# Recognition of a helix-turn-helix domain by an antibody Fv

## The site and the starting design

The target was a helix-turn-helix domain-containing protein from Streptosporangiales. The chemical problem was a mixed surface: the greasy side chains of target Leu26, Leu28, Leu36, Leu63 and Leu64 lay close to charged Lys32, Asp41 and Glu9, with Pro43 and exposed loop backbone nearby. A binder therefore had to bury hydrophobic surface while also satisfying charge and polar backbone.

All structures and all outcomes described here were calculated, and none was measured in a laboratory. H: marks the binder's heavy chain and L: its light chain; residues are numbered sequentially along each chain.

Target sequence: MKAGLSLAEIQRLPAVVDLVTAGQALGLGRTKTYALARTGDFPCRLIRVGKSYLVPTAELLSLLGLPPAGAPREPCDRPDTSAGPAAKE

Starting design: VH: QVQLVQSGPEVKKPGASVKVSCKASGYTFTDFYISWVRQAPGQGLEWLGWIDTDSGETNYAQKFQGRVTMTTDTSTSTASMELRSLRSDDTAVYYCARFLDLPVRGLPRPIATWFNPWGQGTLVTVSS VL: DIQMTQSPVSLSASVGDRVTITCRASQSISNLLNWYQQKPGRAPKLLIYYATNLATGGPSRFSGRGSETEFSLTISSLQPEDFATYYCQQLYNSPYTFGQGTKLEIK

Co-folded model of the target and the binder:
Amino acid sequence: MKAGLSLAEIQRLPAVVDLVTAGQALGLGRTKTYALARTGDFPCRLIRVGKSYLVPTAELLSLLGLPPAGAPREPCDRPDTSAGPAAKE
Amino acid sequence: QVQLVQSGPEVKKPGASVKVSCKASGYTFTDFYISWVRQAPGQGLEWLGWIDTDSGETNYAQKFQGRVTMTTDTSTSTASMELRSLRSDDTAVYYCARFLDLPVRGLPRPIATWFNPWGQGTLVTVSS
Amino acid sequence: DIQMTQSPVSLSASVGDRVTITCRASQSISNLLNWYQQKPGRAPKLLIYYATNLATGGPSRFSGRGSETEFSLTISSLQPEDFATYYCQQLYNSPYTFGQGTKLEIK
């Protein structure tokens, strides 16, 4: 059973999120998320703050091929087709 | 620390089968998928398929459908690939490689991360 | 299946040269492309992930660019140890296909 975030929810995340929330954004359960962090295999950069890990939401968006947070979207944006316009390069 | 160690080289006759094993260590085996990739002498890399080490679900490249079987044994952290009805053009080095599959909600397909690490490779020679 | 076409197939260059290898996908793959380096007799080694990110411990002279269908790997100043075969791989959709490879030889 997964508790993943939708793309709309991911785009509404604050500028940094905790490790568990980052895992949810990537479709990972809590146990797997902590295991990946412990071994250095988590797919995004981790920021250590005290005993906690934080993940910049920009890292999650980049991994998912989504535009940076705060970038305006065009009118008529496609619903939930996801990976859109990251790619004019 | 994270390693994939493969079984030794094999020499087979056309029509036979071969089974290559890949033993994982240094990480939680069921957290990652295993892919198999081969490389014929002097040639490029060819993807054969993957196995979800947790569920046992497999996905094979169409070229190998019906000839390949991928399995895991979670008690030994070992993935195996069997290729049947061998032909001389199956002569290749066979690699296992680990990758993380990210089933992100709302995307049309999961995101595969990257293949790392790779096993050392297993030479399979099919001599007629 | 998504076909990955690399060019050139082989390349000779001198130490210190700037070298660029390209990879084209038969359809858009977003940024879901990795580059691997393979030296003779060895397994491939991850070099660049998701088009632009240098793998941990990789030399800074390597960089990746591109998105959608057109990608490149650049070595800013070629070193003797960079002499290898380079492969791109798409991770957008199964089967996770590779380019044909580019063999880089030192002149």

In the starting model, CDR-H3 supplied most of the contacts. H:Leu100, H:Leu102, H:Val104 and H:Ile111 covered target leucines, H:Arg98 formed a salt bridge with target Asp41, and H:Arg105 reached target Gly4 and Glu9. H:Asp31 and H:Phe32 in CDR-H1 and L:Tyr50 in CDR-L2 completed the footprint. This design was the first template.

## CDR-H3 and CDR-L1 along the target leucines

The first round tested H:Leu100→Ile in CDR-H3, and it came out behind the template in the prediction. Leucine had packed against target Leu36 and Pro43; isoleucine kept Leu36, exchanged Pro43 for Lys32, and the pose shifted. H:Asp31 also lost its backbone hydrogen bond to target Lys32. Isoleucine is as greasy as leucine but branches nearer the backbone, so shape may have mattered more than hydrophobicity. The template stayed as it was.

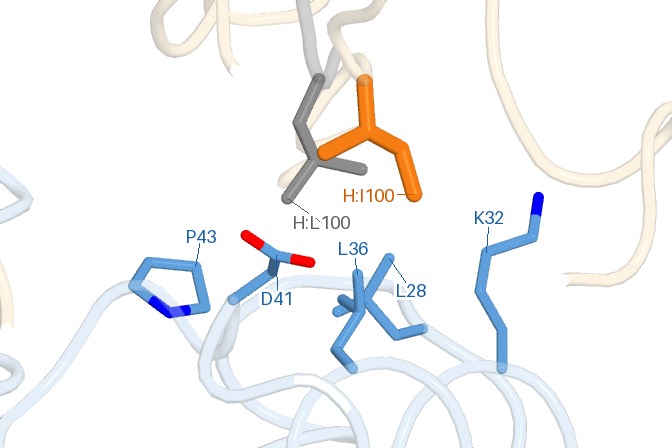
H:Leu100→Ile in close-up, old side chain gray, new one orange, with target Leu28, Lys32, Leu36, Asp41 and Pro43 in blue. These views use one predicted model apiece and draw its polar contacts as dashes; the text follows the consensus of the predictions, so the two can differ.

The next round combined H:Ile111→Leu in CDR-H3 with L:Asn31→Pro in CDR-L1. The pair was predicted to improve binding and became the template. The contacts did not explain the gain: H:Ile111 had packed on target Leu64, whereas the new leucine only grazed Leu63 and Leu64. L:Asn31 had brushed target Ser62, and the proline brushed Gly65 instead. The pose moved, and the two effects could not be separated.

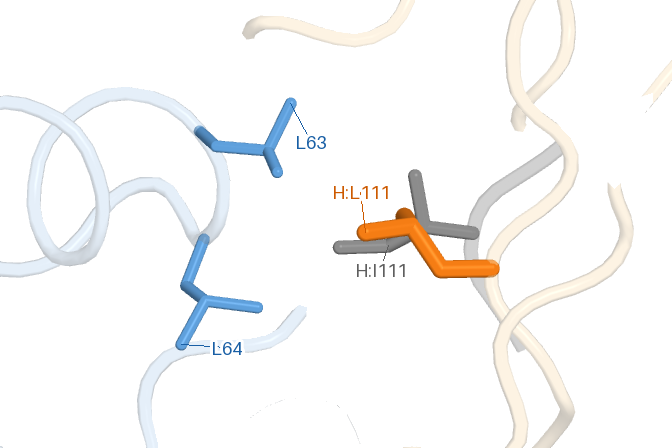
H:Ile111→Leu in close-up, with target Leu63 and Leu64.

## The CDR-H3 tip and its surroundings

Three swaps were then made together: H:Asp52→Asn in CDR-H2, H:Pro103→Arg in CDR-H3 and L:Ser30→Gly in CDR-L1. Computed binding went up, and all three were carried forward. Neither H:52 nor L:30 held a steady target contact before or after. H:Pro103 had packed on target Gly27, while the arginine made only light contact with Leu26 and Gly27. Elsewhere H:Leu111 now packed on target Leu63, H:Thr113 on Pro43 and H:Trp114 on Asp41, although H:Arg105 lost its salt bridge with Glu9. The benefit may have come from this resettling of the pose, but no single swap could be credited.

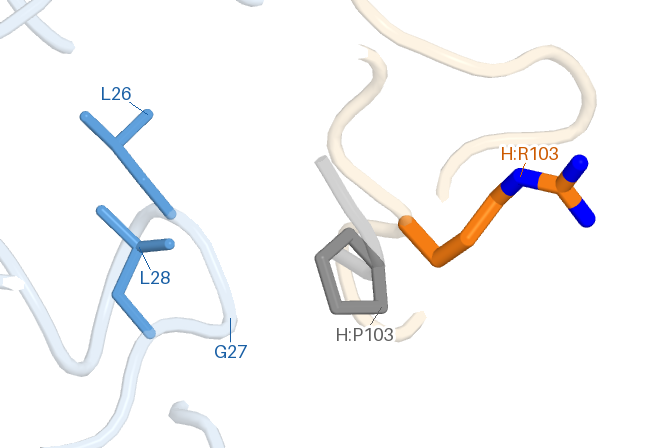
H:Pro103→Arg in close-up, with target Leu26, Gly27 and Leu28.

H:Val104→Tyr, also in CDR-H3, was tested alone and was predicted to be strongly damaging, so the template did not change. The valine had packed on target Leu26 and Leu64. The tyrosine could not be placed with confidence, which left its contacts unknown. A likely reason is size: a bulky, partly polar ring replaced a small greasy side chain between two leucines.

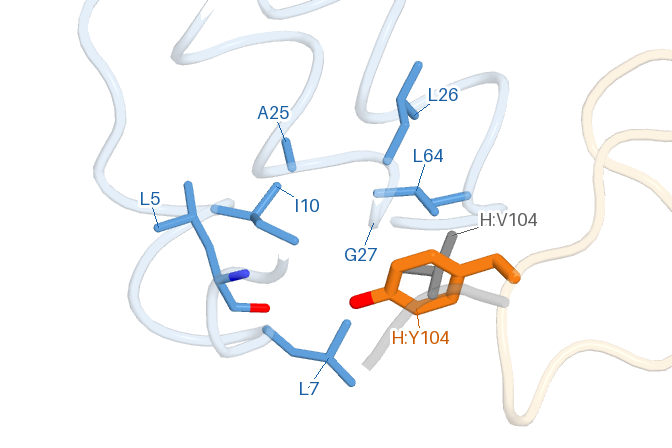
H:Val104→Tyr in close-up, with target Leu5, Leu7, Ile10, Ala25, Leu26, Gly27 and Leu64.

The following round paired H:Leu111→Phe with L:Tyr49→Phe, a framework position just before CDR-L2. It came out far behind, and the template was kept. H:Phe111 actually packed on both target Leu63 and Leu64, where leucine had held only Leu63. L:49 grazed target Pro43 with either side chain. However, H:Phe32 lost target Asp41 and H:Leu102 lost Leu26, so the larger ring may have cost more around it than it gained.

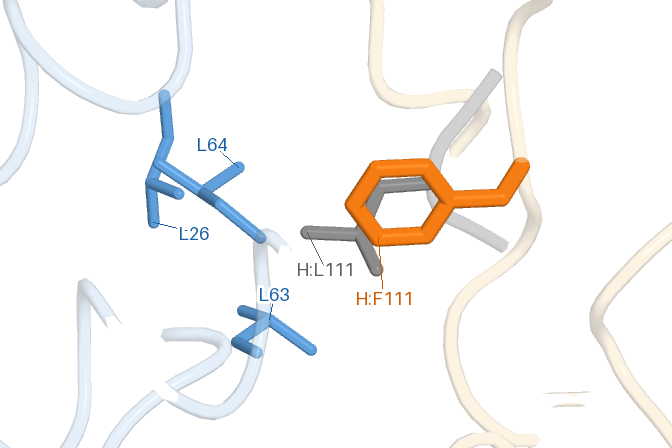
H:Leu111→Phe in close-up, with target Leu26, Leu63 and Leu64.

## Arginine contacts at Asp41 and Gly4

H:Arg98→Ala and H:Arg105→Asn, both in CDR-H3, were introduced together. Computed binding went down sharply, leaving the template in place. H:Arg98 had formed the salt bridge with target Asp41; H:Arg105 had hydrogen-bonded to the backbone of target Gly4 and packed on Leu5 and Ser6. Neither replacement was positioned confidently. Both swaps removed a positive charge and shortened the side chain, which plausibly weakened these anchors, though their separate shares remained unknown.

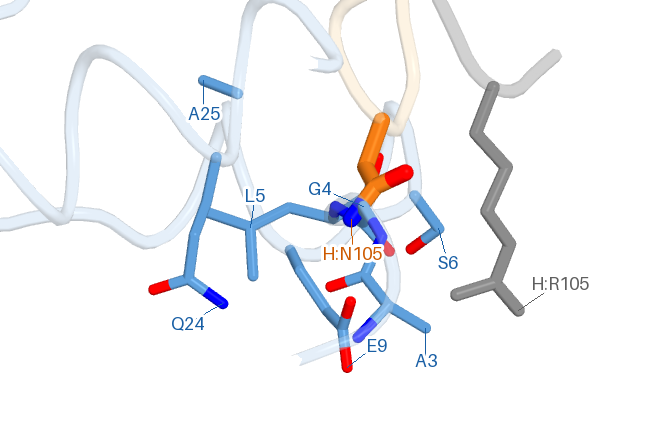
H:Arg105→Asn laid onto the earlier design's pose, with target Ala3, Gly4, Leu5, Ser6, Glu9, Gln24 and Ala25.

## The light-chain edge near Pro43

Here L:Tyr49→Arg was combined with L:Tyr50→Ser in CDR-L2. The pair was predicted to impair binding, and neither swap was kept. L:Arg49 gained a hydrogen bond to the backbone of target Pro43, but L:Ser50 merely touched Leu63, where L:Tyr50 had packed on both Pro43 and Leu63. H:Trp114 also lost target Asp41, and L:Pro31 lost Ser62. Serine is too small and polar to replace the tyrosine ring's greasy surface, which may account for the result.

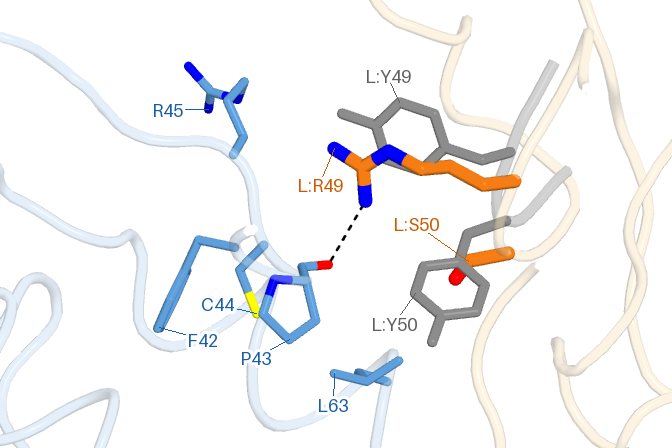
L:Tyr49→Arg and L:Tyr50→Ser in close-up, with target Phe42, Pro43, Cys44, Arg45 and Leu63.

The next round swapped H:Trp114→Lys, late in CDR-H3, and L:Tyr49→Lys. The prediction put this pair far behind the unchanged template. H:Trp114 had packed on target Asp41 and Pro43; the lysine held no steady contact, despite its charge being opposite to that of Asp41. L:Lys49 touched Pro43 as lightly as tyrosine had. Loss of the broad aromatic surface at H:114 is the likelier cause, but the pairing leaves doubt.

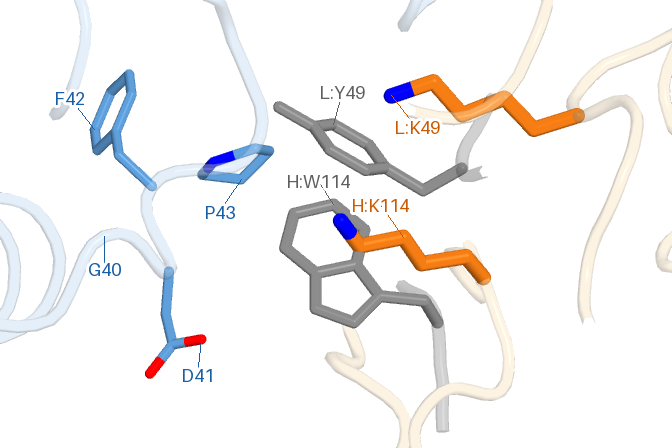
H:Trp114→Lys and L:Tyr49→Lys in close-up, with target Gly40, Asp41, Phe42 and Pro43.

## From Leu26 to Gly4 and Lys32

H:Val104→Leu was tested with L:Pro31→Thr, and the pair was predicted to be highly damaging; the template stood. H:Leu104 still packed on target Leu26 and Leu64, while L:Thr31 lost the proline's contact with Ser62. The pose shifted, H:Arg105 lost its hydrogen bond to the Gly4 backbone, and H:Leu102 lost Leu28. The extra bulk at H:104 may have displaced its neighbors, although L:Thr31 could also have contributed.

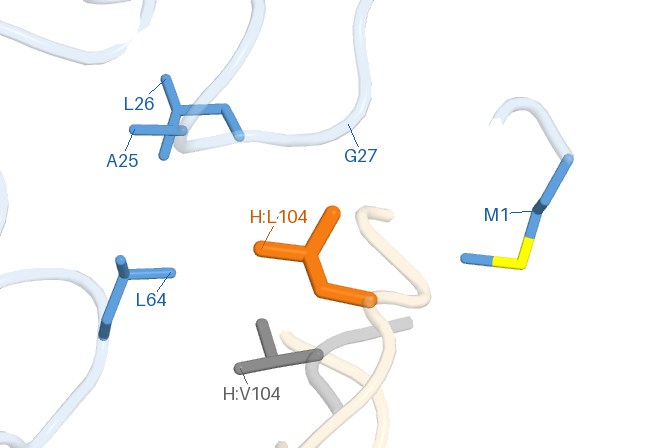
H:Val104→Leu, with the old binder laid onto the new pose and target Met1, Ala25, Leu26, Gly27 and Leu64 shown.

Another round joined H:Phe32→Asp in CDR-H1 with H:Arg105→Gln and H:Thr113→Val in CDR-H3. It fell far behind, and none of the three was retained. H:Asp32 gained a salt bridge with target Lys32 but gave up the packing of phenylalanine on Leu36 and Asp41. H:Gln105 only skimmed Gly4 and Leu7, losing the arginine's hydrogen bond, and H:Val113 held Pro43 less firmly than threonine. One new charge pair apparently did not repay these combined losses.

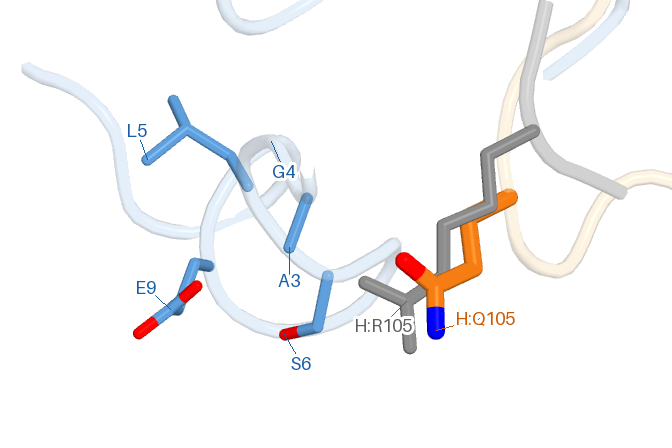
H:Arg105→Gln in close-up, with target Ala3, Gly4, Leu5, Ser6 and Glu9.

## CDR-L1 beside Leu63

L:Leu32→Met was a single swap, and it came out behind in the prediction, so leucine remained. L:Leu32 had only brushed target Leu63, and methionine had no steady contact. The wider changes were larger: H:Trp114 lost target Asp41, L:Pro31 lost Ser62 and L:Tyr50 lost Pro43. The effect was perhaps indirect, with L:32 helping to support its neighbors.

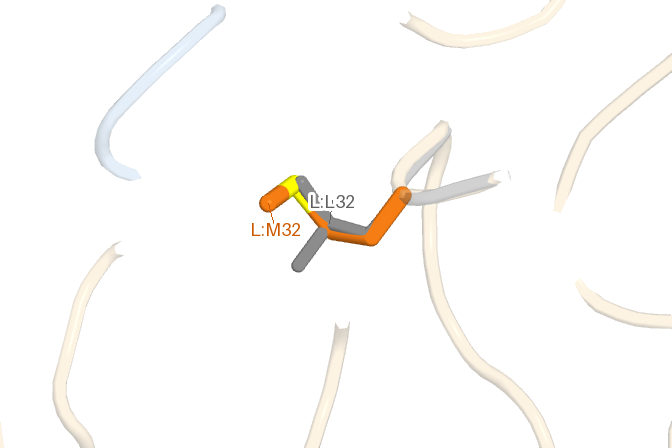
L:Leu32→Met, with the old binder laid onto the new pose; no target residue is close enough to be drawn.

## The center of CDR-H3

H:Leu102→Tyr, H:Arg103→Trp and H:Leu107→Ile were made together, and computed binding went down by a wide margin. The template was unchanged. H:Leu102 had packed on target Leu26 and Leu28, whereas H:Arg103 and H:Leu107 had made only light contacts. None of the new side chains had a confident position, so the new contacts could not be read. Two large rings side by side may have been too bulky here, but the round does not single out any swap.

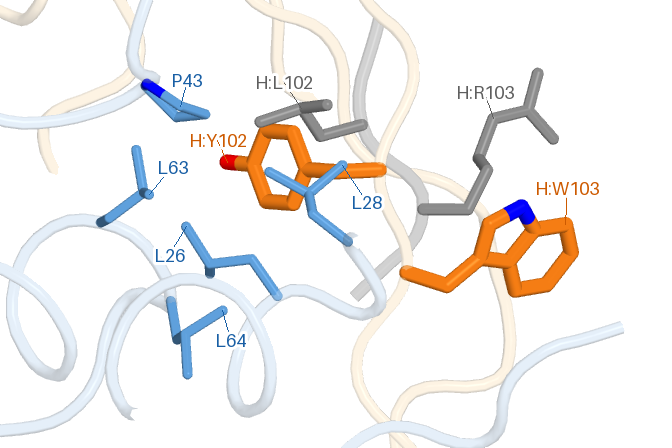
H:Leu102→Tyr and H:Arg103→Trp in close-up, with target Leu26, Leu28, Pro43, Leu63 and Leu64.

## The light-chain framework and the Leu63–Leu64 surface

L:Tyr49→Arg was then tested on its own, with L:Tyr50 intact. It was predicted to be advantageous and became part of the template. Tyrosine's faint touch on target Pro43 gave way to a hydrogen bond from the arginine side chain to the backbone of Gly40, and L:Asn53 now packed on target Arg45. A long, polar side chain probably suits this exposed backbone. Since the same arginine had come out behind alongside L:Ser50, the comparison points to the loss of L:Tyr50 as the harmful part of that earlier pair.

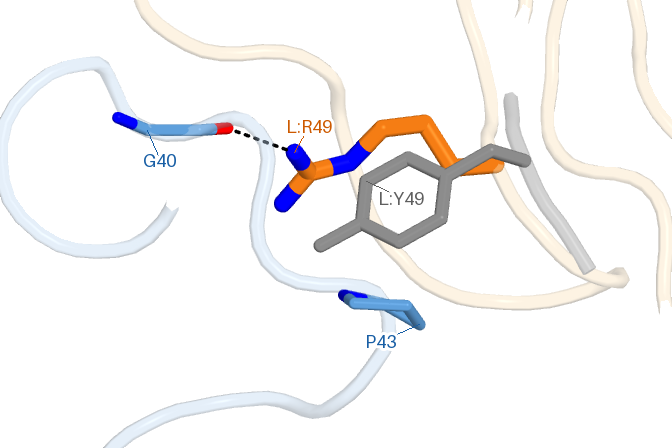
L:Tyr49→Arg in close-up, with target Gly40 and Pro43.

H:Leu107→Phe and H:Arg109→Gln, both in CDR-H3, formed the next pair. The prediction placed them far behind, and the template was retained. H:Phe107 reached target Leu7, Leu64 and Leu66, more than leucine's packing on Leu64, while H:109 had no steady contact either way. The pose shifted and L:Asn53 lost Arg45. Extra bulk at H:107 may have disturbed the fit, but the contacts alone do not explain so large a drop.

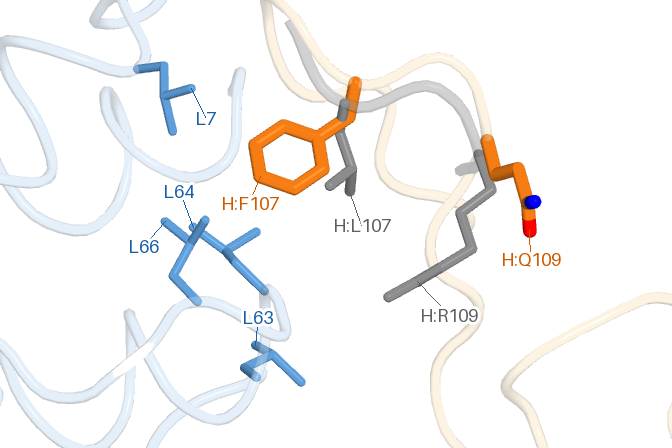
H:Leu107→Phe and H:Arg109→Gln in close-up, with target Leu7, Leu63, Leu64 and Leu66.

H:Leu111→Phe was also tried with L:Arg49→Ser. This pair was predicted to be severely damaging and was not carried forward. H:Phe111 moved its packing from target Leu63 to Leu64, and L:Ser49 lost the hydrogen bond to the Gly40 backbone. H:Phe32 also lost Asp41, and L:Asn53 lost Arg45. Serine was probably too short to replace the arginine's reach, while the phenylalanine may have added its own cost.

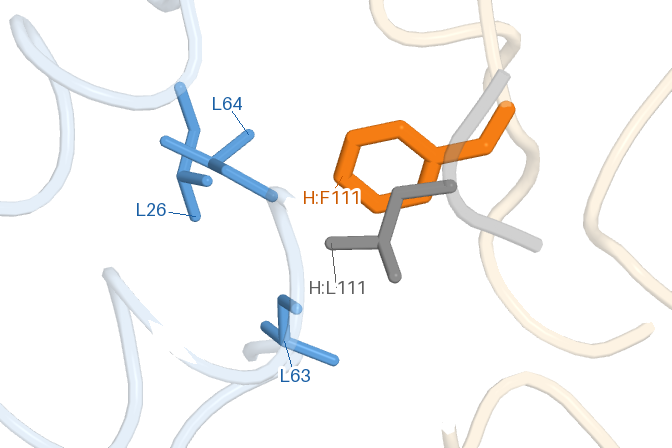
H:Leu111→Phe in close-up, with target Leu26, Leu63 and Leu64.

## The final interface

The best design overall was the template containing H:Asp52→Asn, H:Pro103→Arg, H:Ile111→Leu, L:Ser30→Gly, L:Asn31→Pro and L:Tyr49→Arg. It was predicted to bind far better than the starting design, with a confidently modelled interface.

Final design: VH: QVQLVQSGPEVKKPGASVKVSCKASGYTFTDFYISWVRQAPGQGLEWLGWINTDSGETNYAQKFQGRVTMTTDTSTSTASMELRSLRSDDTAVYYCARFLDLRVRGLPRPLATWFNPWGQGTLVTVSS VL: DIQMTQSPVSLSASVGDRVTITCRASQSIGPLLNWYQQKPGRAPKLLIRYATNLATGGPSRFSGRGSETEFSLTISSLQPEDFATYYCQQLYNSPYTFGQGTKLEIK

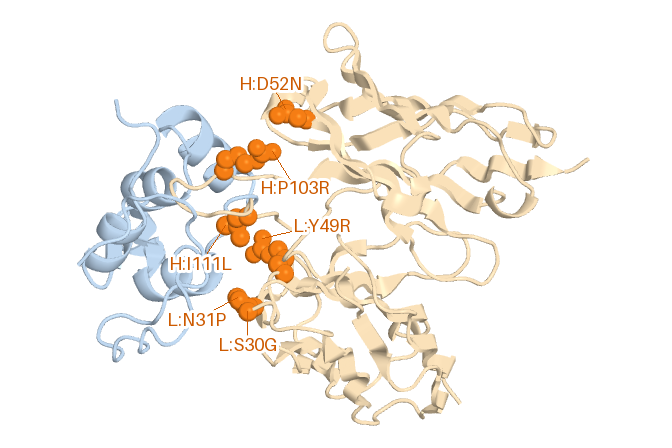
The whole final complex, target pale blue and binder pale orange, with side chains that differ from the start shown as orange spheres.

## What this target wants from a binder

The predictions favored compact greasy side chains in CDR-H3 against the target leucines. Leucine at H:100 was preferred to isoleucine, and valine at H:104 to tyrosine. Leucine at H:104 also fell behind, but only alongside another swap. Leucines at H:102, H:107 and H:111 belonged to the best design; larger rings there always fell behind, though never when tested alone.

Around this core, the predictions favored keeping arginine at H:98 for target Asp41 and at H:105 for the Gly4 backbone. Every replacement lost ground, but always in combination. Aromatic surface appeared useful at H:32 and H:114, with the same reservation, and more clearly at L:50, beside Pro43 and Leu63.

At L:49, arginine was the clearest single improvement, consistent with its hydrogen bond to the Gly40 backbone. Leucine at L:32 was worth keeping despite its faint contact. The gains that included H:52, H:103, H:111, L:30 and L:31 came from grouped swaps, so those positions offer weaker lessons. Above all, the predictions advise against adding bulk to CDR-H3 merely to gain contacts, or trading a greasy or aromatic anchor for a lone charge.